Design review: a minibinder for a Eubacteriales NUDIX hydrolase

An exposed proline marks this site on a NUDIX hydrolase from Eubacteriales. It sits in a helix, just after a leucine and a valine, with arginines nearby on helices and loops. A 91-residue minibinder starts with its strands and loops laid across this surface. All structures and binding effects described here are predicted by computation, and none is measured.

Target sequence: MRKKSEMQKANEEFVKTYDDSKYPKPSVTADIVIFGMFDKEEDNYRKIAEKELKVLLIQRGAAPYEGCYALPGGFVGSNETIGEAAERELKEETNCNCNFLEQFGTYSNPDRDPRRWVISNGFMALVNAGQEIIQAGDDASDAKWFDVSFQEEAGIWNLCLTHGDEKLHARLEETTSKWDVKKKFKTIESDDLAFDHELILADAIVQLRKWIMETHIAFRLLPEKFTLRELQQIHETVLDTKLLVPAFRRKVADRVEDTGEMTGDAGHRPAKLYREKR

Starting binder sequence: MIYEVILTDINGNQRIVEADIEVDEETEDILYLEVNGKEVPFEILEVDGYEWELFDKENDLFVAIKLEYKDDGSVKAYMQTDTPFVERYVN

The proline is the target's P246, and the arginines are its R46, R229, R249, R250 and R269. Every change is made to the binder, and each candidate is built on, and compared with, the best design so far.

Candidate 1 combines E28K and E53I. The binder's E28, in a loop, rests against the target's H268, while E53, on strand 5, touches the target's V245 and forms a salt bridge with its R249. Predicted affinity falls, and the binder cannot be placed reliably. Isoleucine cannot keep the salt bridge, and lysine brings positive charge toward a basic surface, so either change could be responsible.

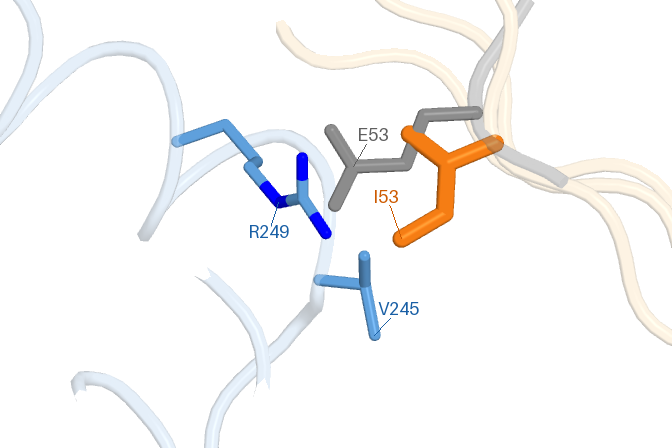
Close-up of E53I with the target's V245 and R249, showing the old side chain in gray, the new one in orange and target residues in blue. Each close-up shows one of several predicted models, with close polar atoms joined by dashes; the discussion ignores those that don't recur across predictions.

Candidate 2 makes E51D and A64L. On strand 5, E51 pairs with the target's R229, and on strand 6, A64 lies against the target's V245 and P246. The candidate comes out behind in the prediction, with no dependable binding geometry. Aspartate may be too short to reach the arginine, or leucine too large for the space that alanine fills.

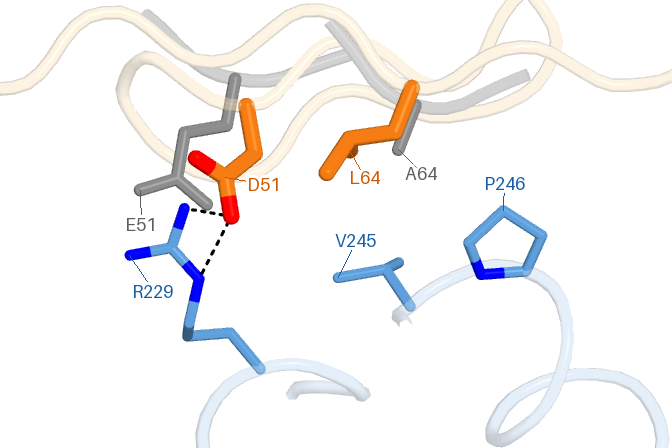
Close-up of A64L and E51D with the target's R229, V245 and P246.

Candidate 3 pairs Y69E with D82Y. Y69, on strand 6, only grazes the target's R46, whereas the loop residue D82 touches the target's P246 and makes a salt bridge to its R250. The pair is predicted to weaken binding, and the arrangement of the complex becomes uncertain. Trading a charge partner of R250 for a bulky neutral ring is a plausible cause, though Y69E may contribute.

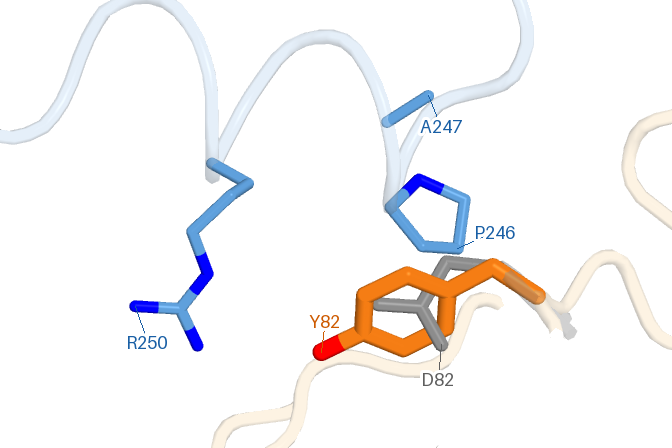
Close-up of D82Y with the target's P246, A247 and R250.

Candidate 4 introduces D48N and F62Y. The binder's D48, on strand 4, contacts the target's I48, R229 and A271, and F62, on strand 6, leans on the target's R250. Predicted affinity rises, and both changes are carried forward. N48 keeps the target's I48 and R229 but leaves A271, Y62 only brushes P246 and R250, and the binder's E51 stops packing against R229. These lighter contacts do not explain the gain, and neither change can be credited alone.

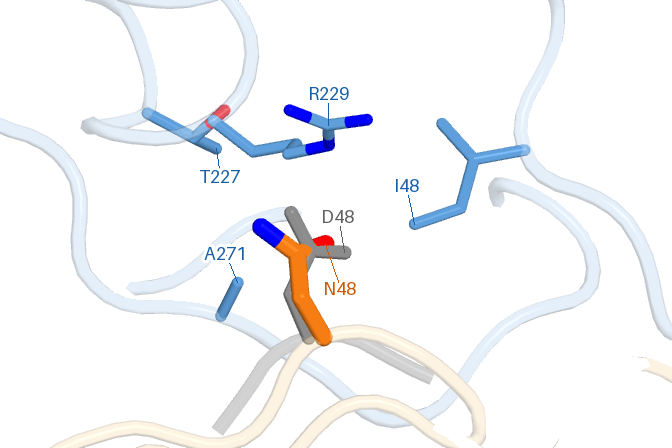
Close-up of D48N with the target's I48, T227, R229 and A271.

Candidate 5 carries E28R and E46S. In the best design so far, E28 touches the target's R269 and shares a backbone hydrogen bond with it. E46, on strand 4, forms a salt bridge with the target's R249, contacts its K272 and hydrogen-bonds to its Y274. This candidate scores far below that design in the prediction and has no well-defined placement. Serine lacks the charge and reach of E46, and the new arginine would probably be repelled by the target's own.

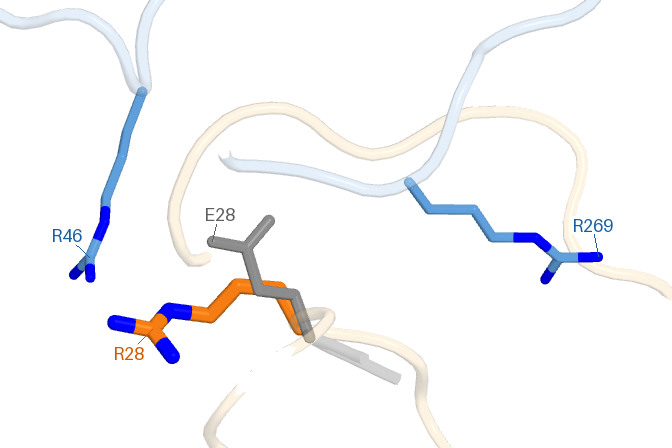
Close-up of E28R with the target's R46 and R269.

Candidate 6 makes D29Q and E46K. The loop residue D29 has a salt bridge with the target's R269, and E46 engages the target's R249, K272 and Y274. Together the changes are predicted to be strongly deleterious, leaving the binder's position unresolved. Both remove an acid from an arginine partner, and the lysine puts like charges face to face, which probably adds to the cost.

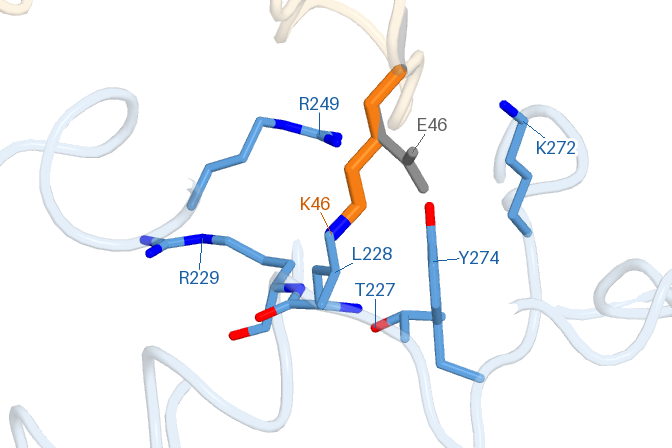
Close-up of E46K, laid onto the earlier design's pose, with the target's T227, L228, R229, R249, K272 and Y274.

Candidate 7 has a single change, T81K. This threonine on strand 7 makes only glancing contact with the target's L244 and P246. Predicted affinity falls sharply, and no trustworthy complex emerges. So slight a contact does not account for the loss. A long, positive side chain may crowd the nonpolar patch or clash with the site's charge, or the strand may need threonine, which suits β structure.

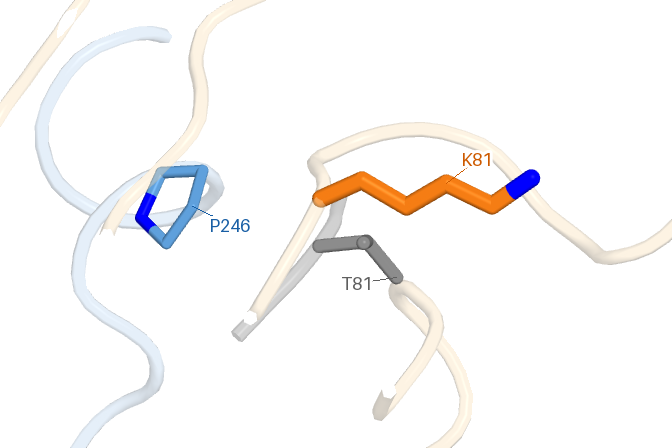
Close-up of T81K with the target's P246.

Candidate 8 shortens an acid with E46D. The glutamate it replaces reaches the target's R249, K272 and Y274. The change is predicted to be neutral and is not kept. D46 preserves the salt bridge to R249 and the hydrogen bond to Y274. Elsewhere, the binder's E28 gains a salt bridge with the target's R46, and its V47 trades contact with R269 for a backbone hydrogen bond to K272. Alongside the candidates with serine and lysine here, this suggests that the carboxylate matters more than its exact reach.

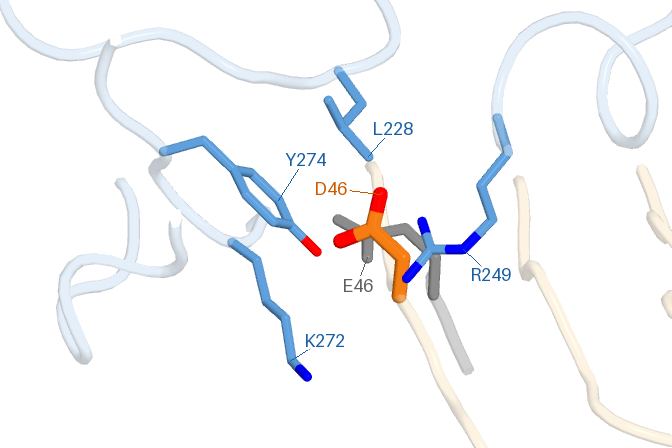
Close-up of E46D with the target's L228, R249, K272 and Y274.

Candidate 9 combines A64S and Y69F, both on strand 6. A64 sits against the target's V245 and P246, and Y69 at this stage lies against the target's R46. The result comes out behind in the prediction. S64 touches only P246, F69 has no lasting contact, and the binder shifts. Its E28 and E43 gain salt bridges to the target's R46 and K272, but its T8 leaves L244, its Y50 leaves R46, and its E46 loses the hydrogen bond to Y274. A hydroxyl may be a poor match for the nonpolar V245, although removing the tyrosine's hydroxyl could matter too.

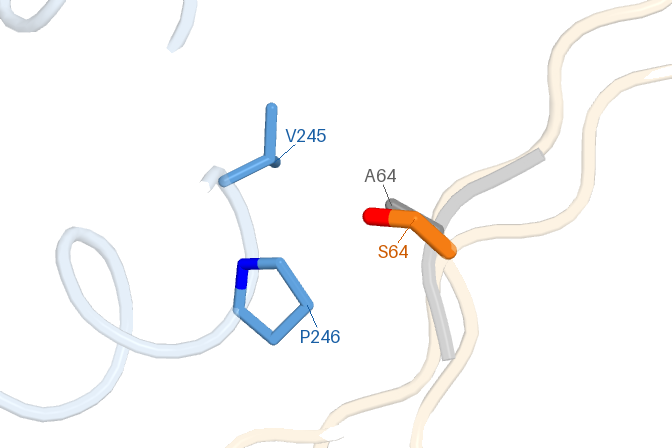
Close-up of A64S with the target's V245 and P246.

Candidate 10 makes I44E, on strand 4, where the isoleucine has no consistent contact with the target. The change is predicted to strengthen binding and joins the best design so far. E44 has no steady partner in this model either. The binder's Y62 gains contact with the target's R249, while its N48 loses R229, its Y69 loses R46, and its D71 loses a salt bridge to K47. The contacts offer no clear explanation, but extra negative charge near a basic surface may help at a distance.

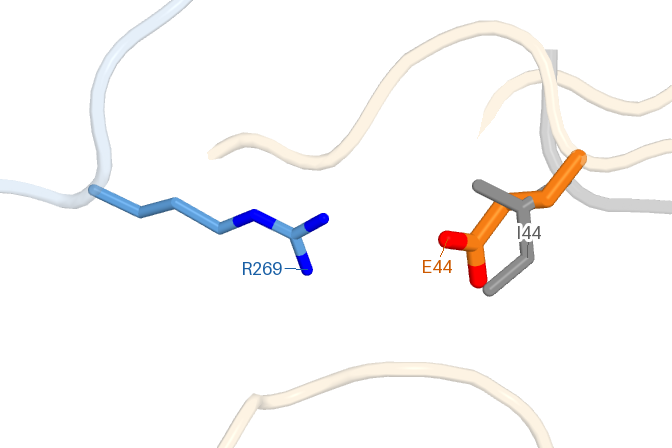
Close-up of I44E with the target's R269.

Candidate 11 brings in D60W and Q80F. D60, on strand 6, just reaches the target's R250. Q80, on strand 7, lies across the target's L244 and P246 and hydrogen-bonds to the backbone of V245. The candidate lands far behind in the prediction, without a credible docked arrangement. Phenylalanine might seem suited to leucine and proline, but its side chain cannot make that hydrogen bond. Tryptophan also replaces an acid near R250, so the loss may be shared.

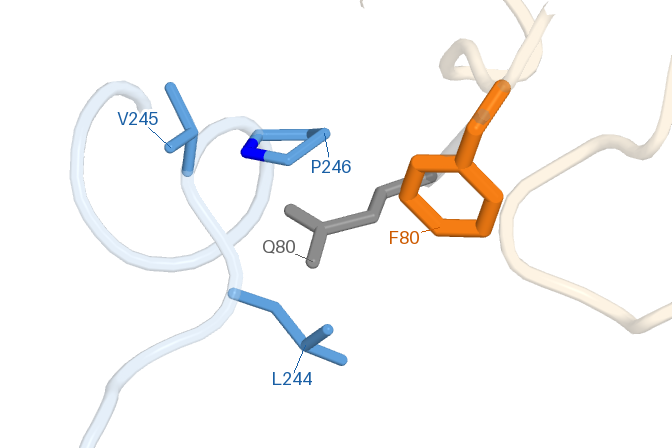
Close-up of Q80F with the target's L244, V245 and P246.

Candidate 12 joins E28K to L45M. E28 now forms a salt bridge with the target's R46, and L45, on strand 4, rests on the target's R249 and has a backbone hydrogen bond to its K272. Predicted affinity falls steeply, and the model cannot settle on a placement. Methionine is a fairly mild substitute for leucine, so the charge reversal beside the target's R46 is the likelier cause, though it is not tested alone.

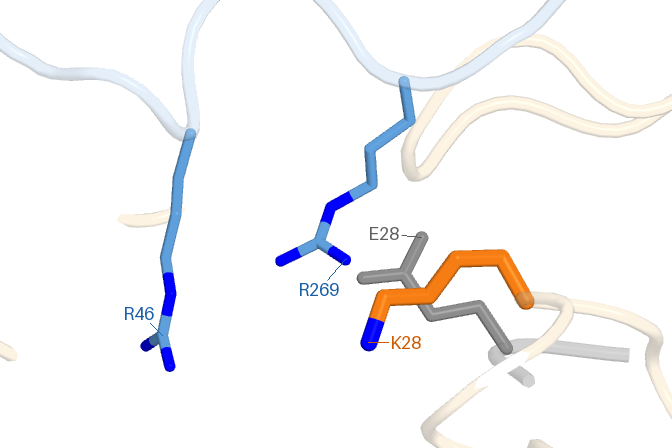
Close-up of E28K with the target's R46 and R269.

Candidate 13 consists of V63A and D82Q. V63, on strand 6, skims the target's P246, and D82 contacts both P246 and R250, pairing with the arginine's charge. These changes are predicted to weaken binding greatly, and the interface becomes indeterminate. Glutamine, like tyrosine earlier, cannot form the salt bridge, which points to a need for an acid at 82. Alanine could also destabilize the strand.

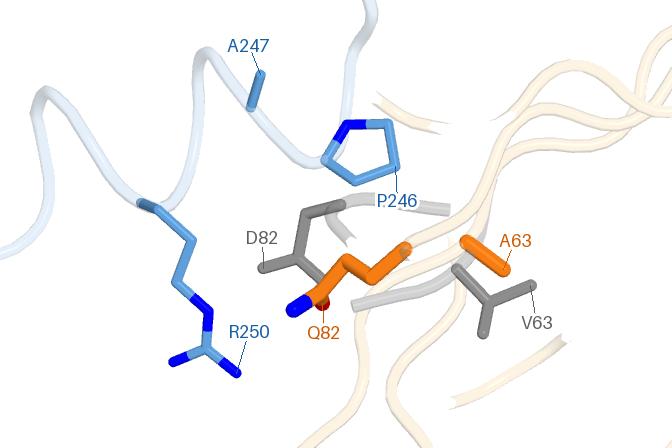
Close-up of D82Q and V63A with the target's P246, A247 and R250.

Candidate 14 combines E28W and Q80F. E28 pairs with the target's R46, and Q80 covers the target's L244 and P246 while bonding to the V245 backbone. In the prediction it scores well below the best design so far, and its binding mode is unclear. Each ring displaces a side chain that makes a polar interaction, and added nonpolar surface apparently fails to compensate.

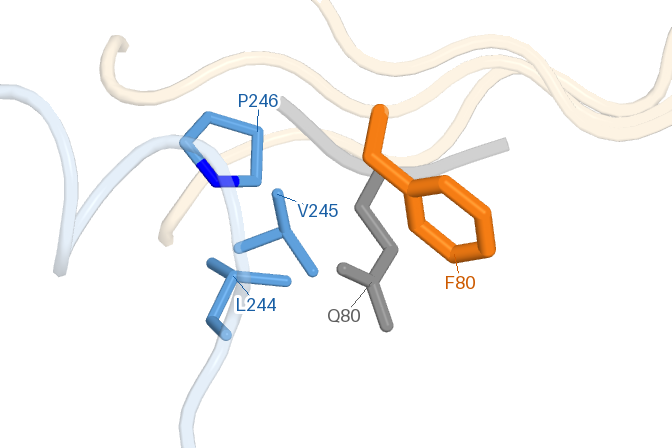
Close-up of Q80F with the target's L244, V245 and P246.

Candidate 15 makes I10T and Q80E. The loop residue I10 has marginal contact with the target's L244, and Q80 meets the target's L244, P246 and V245 backbone. The pair is predicted to be beneficial, and both changes are kept. T10 settles against the target's P246 and A247, while E80 retains the glutamine's contacts, hydrogen bond included. The binder's E46 moves from the target's K272 and Y274 to hydrogen-bond with T227 and the R229 backbone, and its L45 loses the backbone bond to K272. A closer fit at 10 or added negative charge at 80 could each underlie the gain.

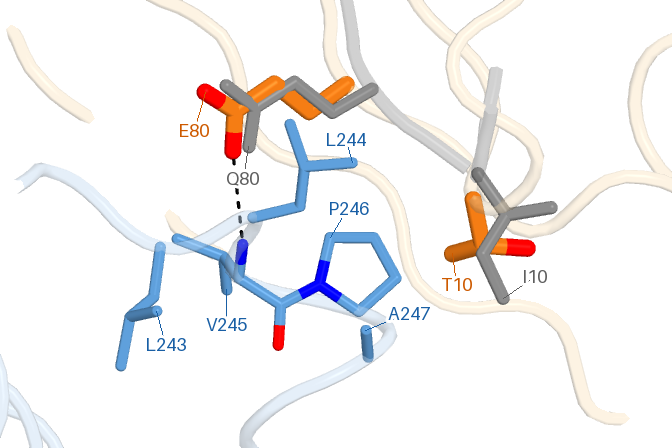
Close-up of Q80E and I10T with the target's L243, L244, V245, P246 and A247.

Candidate 15 is the best design overall, carrying I10T, I44E, D48N, F62Y and Q80E. Its predicted affinity is far above that of the starting binder, and its interface is modelled with confidence.

Final binder sequence: MIYEVILTDTNGNQRIVEADIEVDEETEDILYLEVNGKEVPFEELEVNGYEWELFDKENDLYVAIKLEYKDDGSVKAYMETDTPFVERYVN

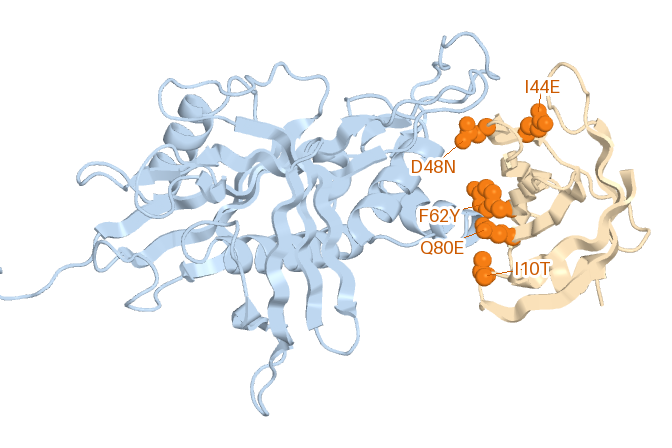
The final complex, with the target in pale blue, the binder in pale orange and the side chains that differ from the start as orange spheres.

For this target, the predictions favor acids facing the arginines. In the final model, the binder's D29 and E44 pair with the target's R269, E46 with R249, E53 with R229 and R249, and D60 and D82 with R250, while E28 lies against the target's R46. Aspartate does about as well as glutamate at binder position 46.

Around the target's L244, V245, P246 and A247, the predictions favor modest side chains: threonine at binder positions 8 and 10, alanine at 64, and at 80 a glutamate or glutamine able to hydrogen-bond to the V245 backbone. The binder's Y62 spans the target's P246, R249 and R250, and its N48 bonds to the backbone of the target's I48.

The predictions argue against adding lysine or arginine at binder positions 28, 46 or 81, removing the acids at 29, 53 or 82, and placing large rings at 28, 60, 80 or 82. Of these warnings, only the one against T81K rests on an isolated change, so the others are less certain.